The binder in this run, an antibody Fv, covers a surface of molybdopterin biosynthesis protein MoeB from Stappiaceae formed by the partly helical N-terminal stretch and a helix later in the chain. All structures and binding outcomes here are predictions, with no experimental measurements behind them.

Target sequence: MKISKLFSLFARFDRLSPGDAYEGSLRGDVTIIDVRTPNEWKATGSPKSSRRICQNDKDFEAAVLGLLEAAPDTTLALSCLSGSRAKSAARRLRKVGLTNLKIVEGGISKWVQGGLPVDT

Starting design: VH: EVQLVESGAEVKKPGSSVKVSCMASGGTFSKDVFSWVRQAPGQGLEWMGGIFAITGTINYAQKFQGRVTITADASTSTVYMELSSLRSEDTAVYYCARLTDSGNDDSDSAFMDVWGQGTTVTVSS VL: QSALTQPASLSGSPGQSITISCSGSSSDDVMSYAISWYQQHPGKAPKLIIYDDSKRPSGVSDRLSGSKSGTTASLTISGLQAEDEADYYCSSLSSSEPGVFGGGTKLTVL

Predicted structure:
């Protein structure tokens, strides 16, 4: 059986529901990254326990890699407003060698809609 | 703009090996995936294998498994393809190409957007 | 034998439209993925002309269009011109290989 090692670079990302991402973060299995802008963080808050790292920062990839030094086995779950920016950010991280990446389905919008806690 | 420049033409004897180089410029070499594709005279394109330069992740086409070795050297931004145990049917033009996607997360896709000029390898006794 | 099947040759007259087909077998997953098309003139490297089934890279004429329906992808060239005379290859990925090519179609403009 042949497994295409390169196929994974072009495959779609797995998703986590906001609830599953939150529960994983409480267990320490998931690290949620809010990739939105600082103005957006001020306007809405961020998913509780998330790390705020704007994808537009020149040091975005380095900041995320720094998180893995402390928790190398954590699943990185990227969150934005609704999902599309998170996918773009995840793709950039995949290109620097990260593979344990998921998307928080529906971003902060679905998070709030589901009644999950927010950090201001 | 990425450009790919391959090494010059080669004439080889059956049973020997050939190593073709492909130097990339104008991009971020370590973040790119590179493929090798060959074309025998009058024939179609055959994918031989590829490499993700930053992790060293490699995939070989089943037809070439065991005879092909693909490597990358980030210090020179160069990808290599070595084909061993050459036969006359290995006479072909060997292309390197960058394998990429459009960033469309709604589909699994890959395509070769930049190609080298090709390296002619002739295997004759 | 390729998992992607193309006609070996086609011909058309200047000004006409032609369509080149690219079909996958039901036993392969190649048509589950986006199709790309390459144009190759004699003595030249292949050139990407269509990606993601229907998108054109910058600098590729809008006379070239791609589509996919079911297990068949199509490349259509409208307003056929002499410079369209070339070999055309479809390509996709599979779970085992990220680069699967069709057998190619030689297009002649008469």
């Amino acid at each position: 059986m042949k497994i295409s090692k390169l196929f994974s670079l072009f495959a779609r990302f797995d998703r986590l529901s906001p609830g599953d991402a939150y529960e994983g973060s409480l267990r320490g299995d998931v690290t949620i990254i809010d990739v939105r802008t600082p103005n957006e963080w001020k306007a809405t808050g961020s998913p509780k326990s998330s790390r705020r790292i704007c994808q537009n920062d020149k040091d975005f990839e380095a900041a995320v890699l720094g998180l893995l030094e402390a928790a190398p086995d954590t699943t990185l779950a990227l969150s934005c407003l609704s999902g599309s920016r998170a996918k773009s950010a995840a793709r950039r991280l995949r290109k620097v060698g990260l593979t344990n990446l998921k998307i928080v389905e529906g971003g902060i919008s679905k998070w709030v809609q589901g009644g999950l806690p927010v950090d201001t | 703009e990425v450009q790919l420049v391959e090494s010059g033409a080669e004439v080889k004897k059956p049973g020997s090996s050939v190593k073709v180089s492909c130097m990339a410029s104008g991009g971020t070499f370590s973040k790119d995936v590179f493929s090798w594709v060959r074309q025998a005279p009058g024939q179609g394109l055959e994918w031989m294998g590829g490499i993700f330069a930053i992790t060293g992740t490699i995939n070989y086409a089943q037809k070439f498994q065991g005879r092909v070795t693909i490597t990358a050297d980030a210090s020179t931004s160069t990808v290599y393809m070595e084909l061993s145990s050459l036969r006359s049917e290995d006479t072909a033009v060997y292309y390197c190409a960058r394998l990429t996607d459009s960033g469309n997360d709604d589909s699994d896709s890959a395509f070769m957007d930049v190609w080298g000029q090709g390296t002619t390898v002739t295997v004759s006794s | 034998q390729s998992a992607l099947t193309q006609p070996a040759s086609l011909s058309g007259s200047p000004g006409q439209s032609i369509t080149i087909s690219c079909s996958g077998s039901s036993s392969d997953d190649v048509m589950s993925y986006a199709i790309s098309w390459y144009q190759q003139h004699p003595g030249k490297a292949p050139k990407l002309i269509i990606y993601d089934d229907s998108k054109r890279p910058s600098g590729v004429s809008d006379r070239l269009s791609g589509s996919k329906s079911g297990t068949t992808a199509s490349l259509t060239i409208s307003g056929l011109q002499a410079e369209d005379e070339a070999d055309y290859y479809c390509s996709s990925l599979s779970s085992s290989e990220p680069g699967v090519f069709g057998g190619g179609t030689k297009l002649t403009v008469l």

Binder residues carry H: or L: for the heavy or light chain, numbered sequentially along each; unprefixed residues are the target's. Each trial modifies the best design so far, called the parent. The first parent has no reliably modelled position on the target.

## Trial 1: CDR-H3

With H:T100V + H:D101V + H:G103D, predicted binding weakens. The substitutions add two hydrophobic side chains and move a negative charge along the loop. Neither design docks convincingly, so contacts cannot explain the decline. The parent stays.

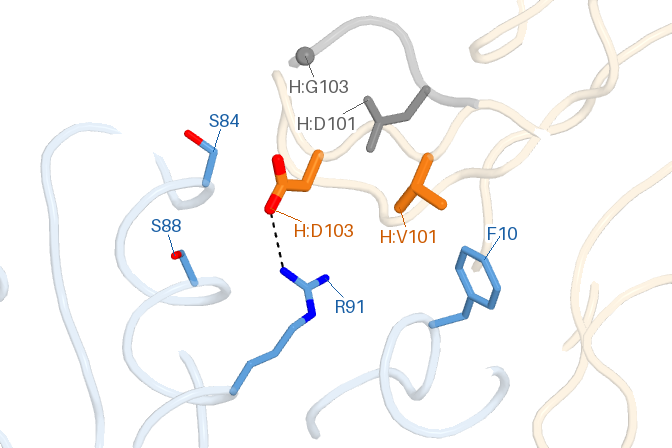
H:D101V and H:G103D near Phe10 and Arg91, with the old binder laid onto the new pose; old side chains are gray, new ones orange and target residues blue. Throughout, dashed lines are the polar contacts of just the one model drawn; only those that persist from model to model count as bonds in the text.

## Trial 2: CDR-H1, H2 and L3

Introducing H:K31Q + H:T57I + L:S95R raises predicted affinity, and a defined interface emerges. H:Gln31 rests against Lys95, where the former lysine might have been repelled. H:Ile57 packs against Lys5 and Leu6. L:Arg95 lies along Met1, Ile3 and Phe7, and its backbone hydrogen-bonds to that of Ser4. Their separate contributions are unknown, and all three carry forward.

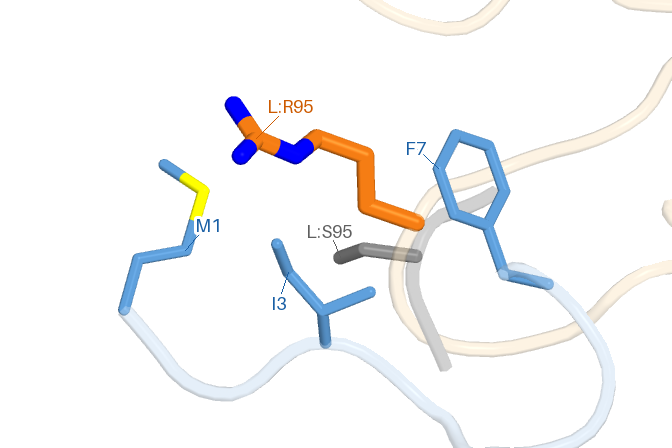
L:S95R beside Met1, Ile3 and Phe7.

## Trial 3: CDR-H2, L1 and L3

The thing to know about H:N59K + L:Y33N + L:S96T is that it greatly weakens the predicted interaction. In the parent, H:Asn59 hydrogen-bonds to Ser4 and contacts Leu6, L:Tyr33 packs against Phe7, and L:Ser96 grazes Ser4. The variant cannot be placed reliably, perhaps because it loses an aromatic contact and adds positive charge near Lys5. It is discarded.

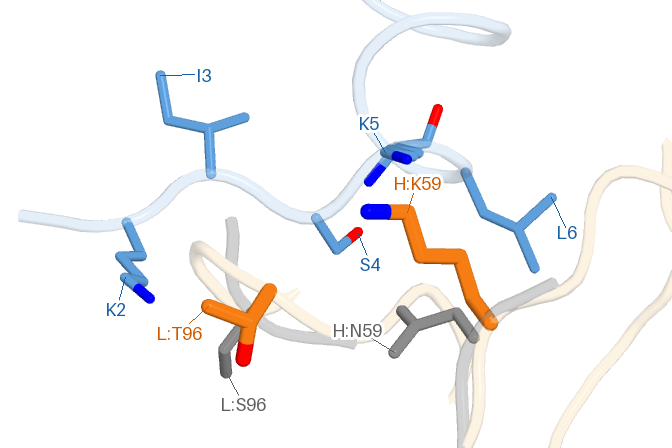
H:N59K and L:S96T near Ser4, Lys5 and Leu6, with the variant laid onto the parent's pose.

## Trial 4: CDR-H2 and L3

Model output for H:I54T + L:S96H: essentially unaltered binding. H:Ile54 packs against Val96, whereas the smaller threonine only brushes Lys95. L:His96 trades a faint Ser4 contact for packing on Met1. Elsewhere, contacts with Lys95 and Leu9 appear and those with Gly97 go. Gains and losses may cancel, and the parent is kept.

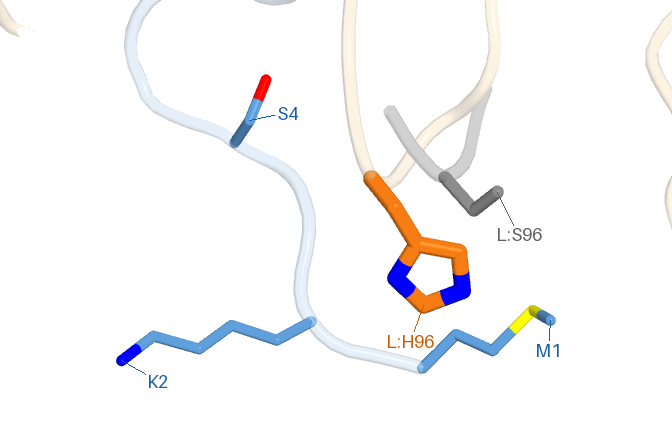
L:S96H beside Met1, Lys2 and Ser4.

## Trial 5: CDR-H3 and L3

H:D101F + L:S96G sharply weakens predicted binding. The parent's H:Asp101 packs against Phe10 and forms salt bridges with Arg91 and Lys95, charge pairings that phenylalanine cannot make. That loss probably matters more than the marginal Ser4 contact of L:Ser96. The docking becomes uncertain, and the parent stands.

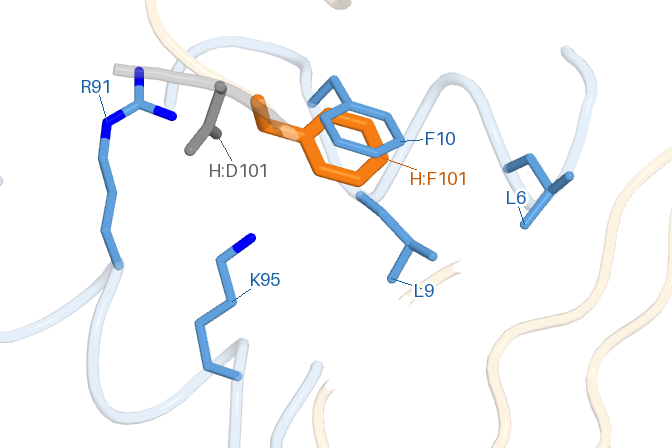
H:D101F near Phe10, Arg91 and Lys95, with the variant laid onto the parent's pose.

## Trial 6: CDR-H2 and H3

With H:G50D + H:L99P + H:A110G, predicted binding falls steeply and no dependable pose remains. H:Leu99 and H:Ala110 both pack against Phe10 in the parent. Proline constrains the backbone and glycine removes a methyl group, so the ring may lose its seat. Aspartate at H:50 also puts charge near hydrophobic Leu6. None is retained.

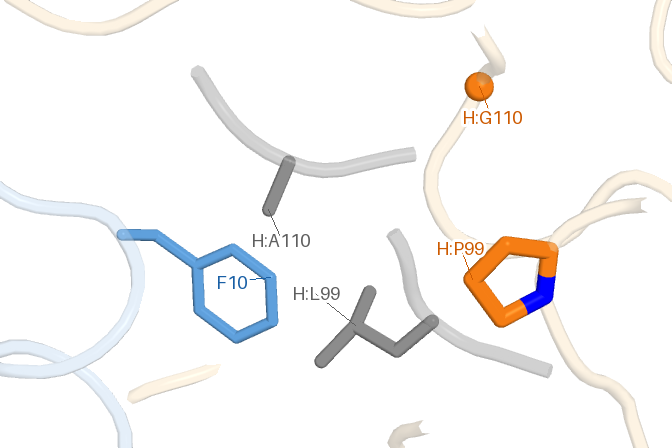
H:L99P and H:A110G around Phe10, with the variant laid onto the parent's pose.

## Trial 7: CDR-H2, H3 and L1

Introducing H:I57W + H:G103R + L:Y33D lowers predicted affinity and leaves the pose uncertain. Tryptophan may be too bulky where H:Ile57 meets Lys5 and Leu6. Arginine at H:103 could repel Arg91, which the glycine just touches, and aspartate is a poor substitute for L:Tyr33 against Phe7. The parent is unchanged.

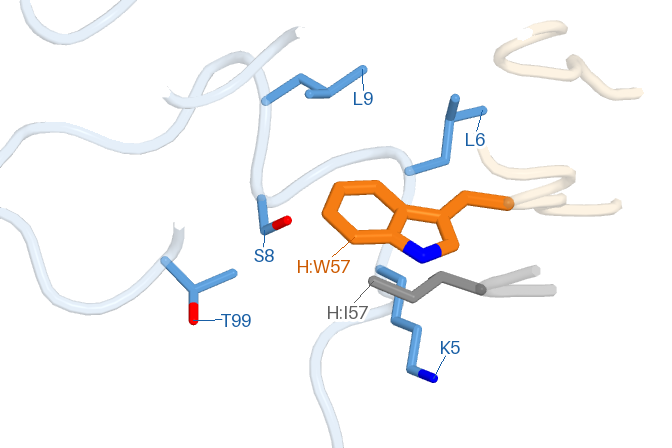
H:I57W near Lys5, Leu6 and Leu9.

## Trial 8: CDR-H2 and H3

The thing to know about H:I54L + H:D108P is that it strengthens the predicted interaction. H:Leu54 keeps the isoleucine's contact with Val96. H:Pro108 still packs against Arg12, but gives up the aspartate's salt bridge and hydrogen bond to it, along with a contact with Ala11.

Meanwhile H:Asp105 gains packing on Arg12 and a hydrogen bond to the Phe13 backbone, H:Val33 reaches Leu6, and the Gly97 contacts disappear. Proline may settle the loop into a shape that repays the lost charge pair. Both substitutions enter the parent.

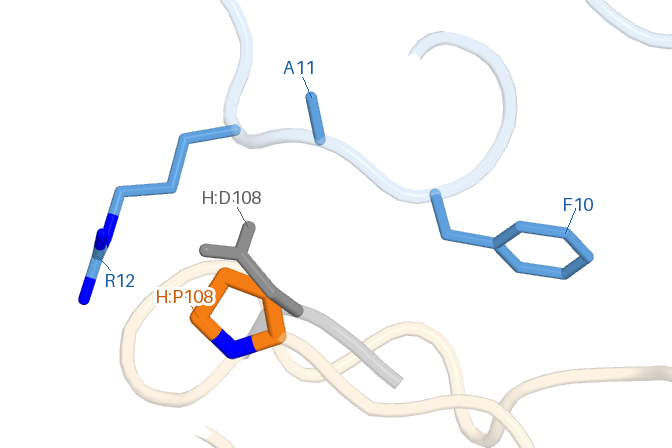
H:D108P beside Phe10, Ala11 and Arg12.

## Trial 9: CDR-H2, H3 and L3

Model output for H:G50S + H:D105M + L:P98V: improved binding. H:Ser50 skims Leu6, as glycine does. H:Met105 exchanges the aspartate's Lys87 salt bridge and hydrogen bonds to Arg12 and Phe13 for packing against Phe13 and Arg91. L:Val98 keeps the proline's Leu6 contact and adds Phe7.

The new nonpolar contacts plausibly outweigh these losses and two others, H:Trp47 on Leu6 and the H:Gly103 hydrogen bond to Arg91. This variant becomes the parent.

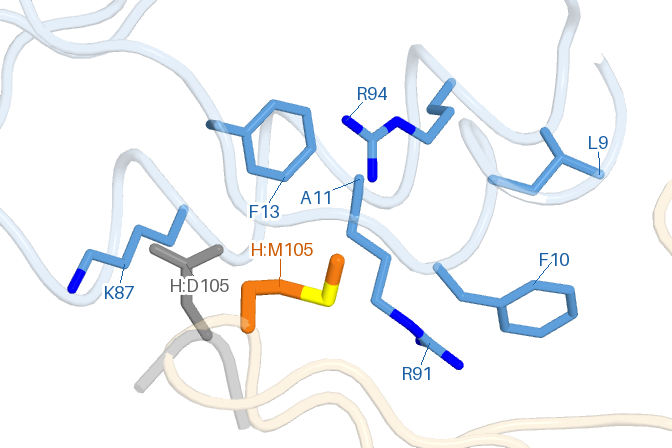
H:D105M among Phe13, Lys87 and Arg91.

## Trial 10: CDR-H1, H2 and L3

H:Q31E + H:I57D + L:S94M greatly weakens predicted binding, leaving no trustworthy pose. Glutamate might seem suited to Lys95, which H:Gln31 contacts, but aspartate at H:57 replaces hydrophobic packing on Lys5 and Leu6 with a charge. Methionine also adds bulk where L:Ser94 grazes Phe7. Either could mask a benefit from glutamate, and the set is dropped.

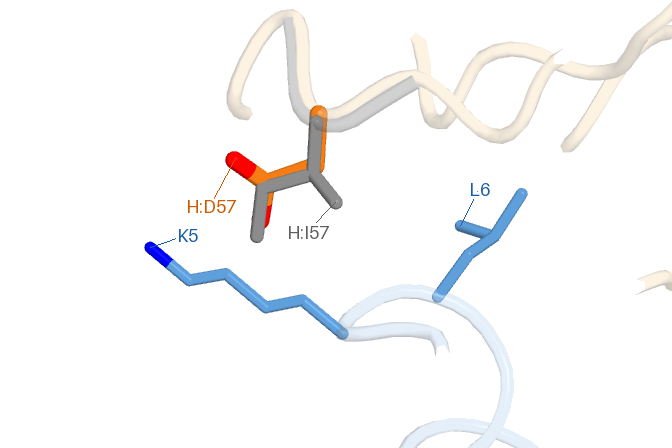
H:I57D near Lys5 and Leu6, with the variant laid onto the parent's pose.

## Trial 11: CDR-H2 and H3

With H:S50H + H:N59T + H:L99H, predicted binding drops heavily and the docking is unreliable. Histidine may crowd Leu6, which H:Ser50 only brushes, and is a more polar partner for Phe10 than H:Leu99. Threonine could also disturb the fit of H:Asn59 against Ser4 and Leu6. The parent stays.

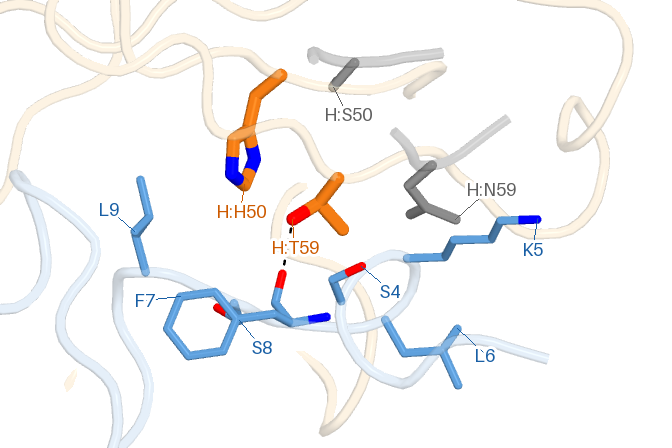
H:N59T and H:S50H near Ser4 and Leu6.

## Trial 12: CDR-H3 and L1

Introducing H:T100V + H:S107L + L:D28N raises predicted affinity, although the contacts explain little. H:Val100 keeps the threonine's faint touch on Phe10 but not on Arg91. H:Leu107 loses the serine's slight Arg12 contact, and L:28 has no lasting target contact in either form. H:Asp101 gains packing on Arg91, hinting at an indirect adjustment of the loop.

All three carry forward. H:T100V also appears in the losing set of trial 1, a reminder that a combination's result is no verdict on each member.

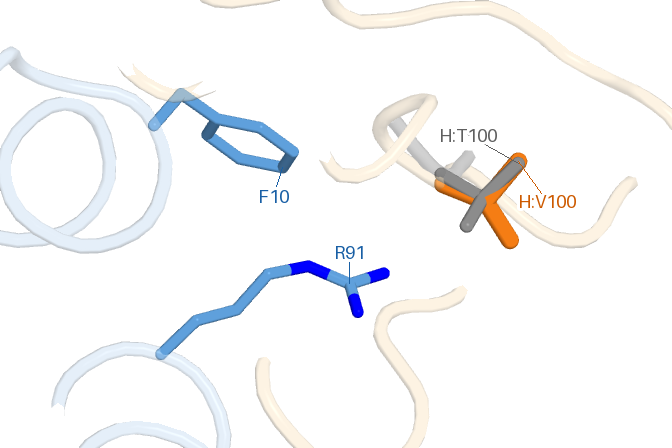
H:T100V near Phe10 and Arg91.

## Trial 13: CDR-H2 and H3

The thing to know about H:S50Q + H:I51F + H:D101G is that it severely weakens the predicted interaction. Glycine removes the Arg91 salt bridge of H:Asp101 and its packing on Phe10 and Arg91. The other substitutions enlarge side chains that only skim Leu6, possibly crowding it. No clear pose survives, and the parent is kept.

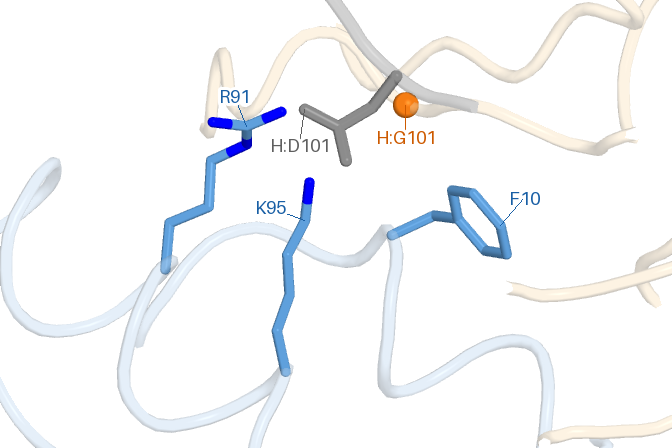
H:D101G near Phe10, Arg91 and Lys95, with the variant laid onto the parent's pose.

## Trial 14: CDR-H3

Model output for H:S102W + H:G103Q + H:D106Y: greatly impaired binding. H:Trp102, like the serine, finds no stable contact, while H:Gln103 trades a light touch on Arg91 for a hydrogen bond to Ser88. H:Tyr106 keeps a backbone hydrogen bond to Arg12 but loses the aspartate's salt bridge with Lys87.

H:Met105 also leaves Phe13 and Arg91, and H:Gln31 swaps packing on Lys95 for a hydrogen bond. The new hydrogen bonds apparently cannot compensate, and the variant is set aside.

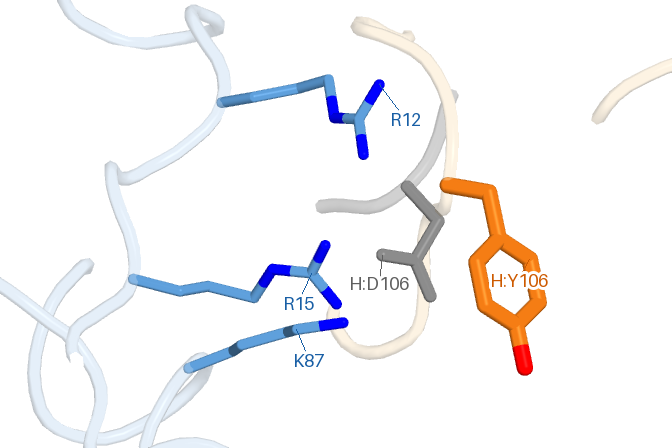
H:D106Y near Arg12, Arg15 and Lys87.

## Trial 15: CDR-H3

H:S102A + H:M105S markedly weakens predicted binding. Neither residue at H:102 holds a target contact, which points to H:105. There, serine replaces methionine's packing on Phe13 and Arg91 with a backbone hydrogen bond to Arg91.

H:Gly103 gains hydrogen bonds to Ser88 and Arg91, and H:Pro108 reaches Phe7, but packing on Lys95 and Met1 is lost. Here too, hydrogen bonds seem a poor exchange for packing. The parent stands.

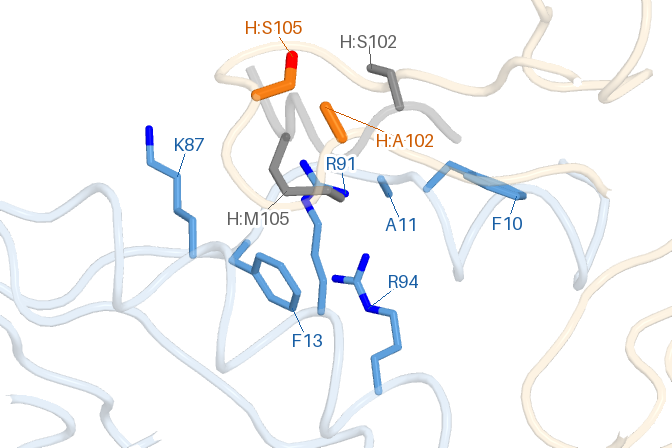
H:M105S and H:S102A, with Phe13, Lys87 and Arg91.

## Trial 16: CDR-H2, H3 and L3

With H:F52I + H:L99A + L:S96R, predicted binding weakens greatly and the pose becomes uncertain. Smaller side chains probably leave gaps where H:Phe52 covers Leu9 and Lys95 and H:Leu99 meets Phe10. Arginine adds positive charge where L:Ser96 brushes Lys2 and Ser4. None carries forward.

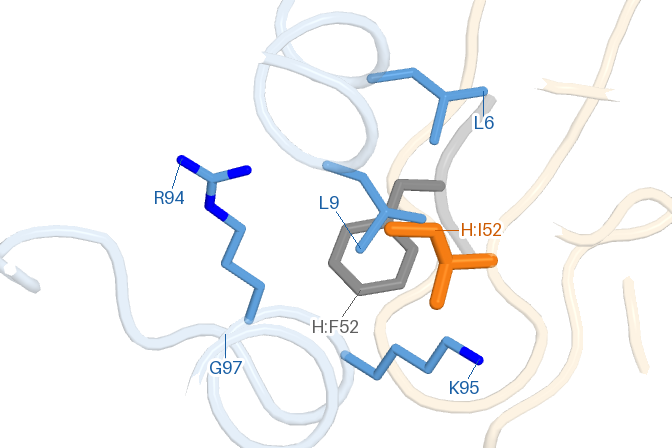
H:F52I near Leu9 and Lys95, with the variant laid onto the parent's pose.

## What the target wants

The best design is that of trial 12, which includes the substitutions from trials 2, 8 and 9. It is predicted to bind far better than the start, with moderate confidence in its interface.

Final design: VH: EVQLVESGAEVKKPGSSVKVSCMASGGTFSQDVFSWVRQAPGQGLEWMGSIFALTGIINYAQKFQGRVTITADASTSTVYMELSSLRSEDTAVYYCARLVDSGNMDLPSAFMDVWGQGTTVTVSS VL: QSALTQPASLSGSPGQSITISCSGSSSNDVMSYAISWYQQHPGKAPKLIIYDDSKRPSGVSDRLSGSKSGTTASLTISGLQAEDEADYYCSSLSRSEVGVFGGGTKLTVL

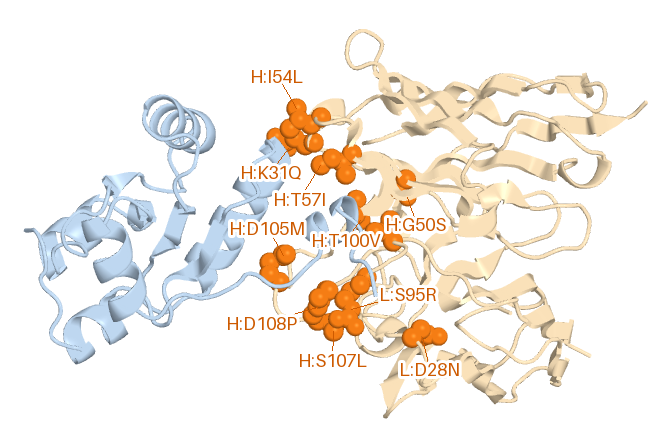
The whole final complex, with the target pale blue, the binder pale orange and side chains that differ from the start as orange spheres.

The predictions favor close, largely nonpolar packing over the target's N-terminal stretch. H:Val33, H:Ile57, H:Asn59 and L:Val98 cover Leu6; L:Tyr33, L:Leu93 and L:Val98 meet Phe7; and H:Leu99 and H:Ala110 help seat Phe10. The long L:Arg95 runs along Met1 and Ile3, H:Pro108 rests on Ala11 and Arg12, and H:Met105 spans Phe13 and Arg91.

On the later helix, they favor aspartates at H:101 and H:106, paired with Arg91 and Lys87. Neutral H:Gln31 and aromatic H:Phe52 pack against Lys95, and aliphatic H:Leu54 against Val96. Not every salt bridge needs preserving, since those at H:105 and H:108 give way in improved designs.

The predictions disfavor removing those two retained aspartates, placing anything larger than serine at H:50, putting charge or great bulk at H:57, and replacing H:Leu99, H:Met105 or L:Tyr33 with smaller or more polar residues. Because every trial combines substitutions, these preferences are inferences from recurring patterns and modelled contacts.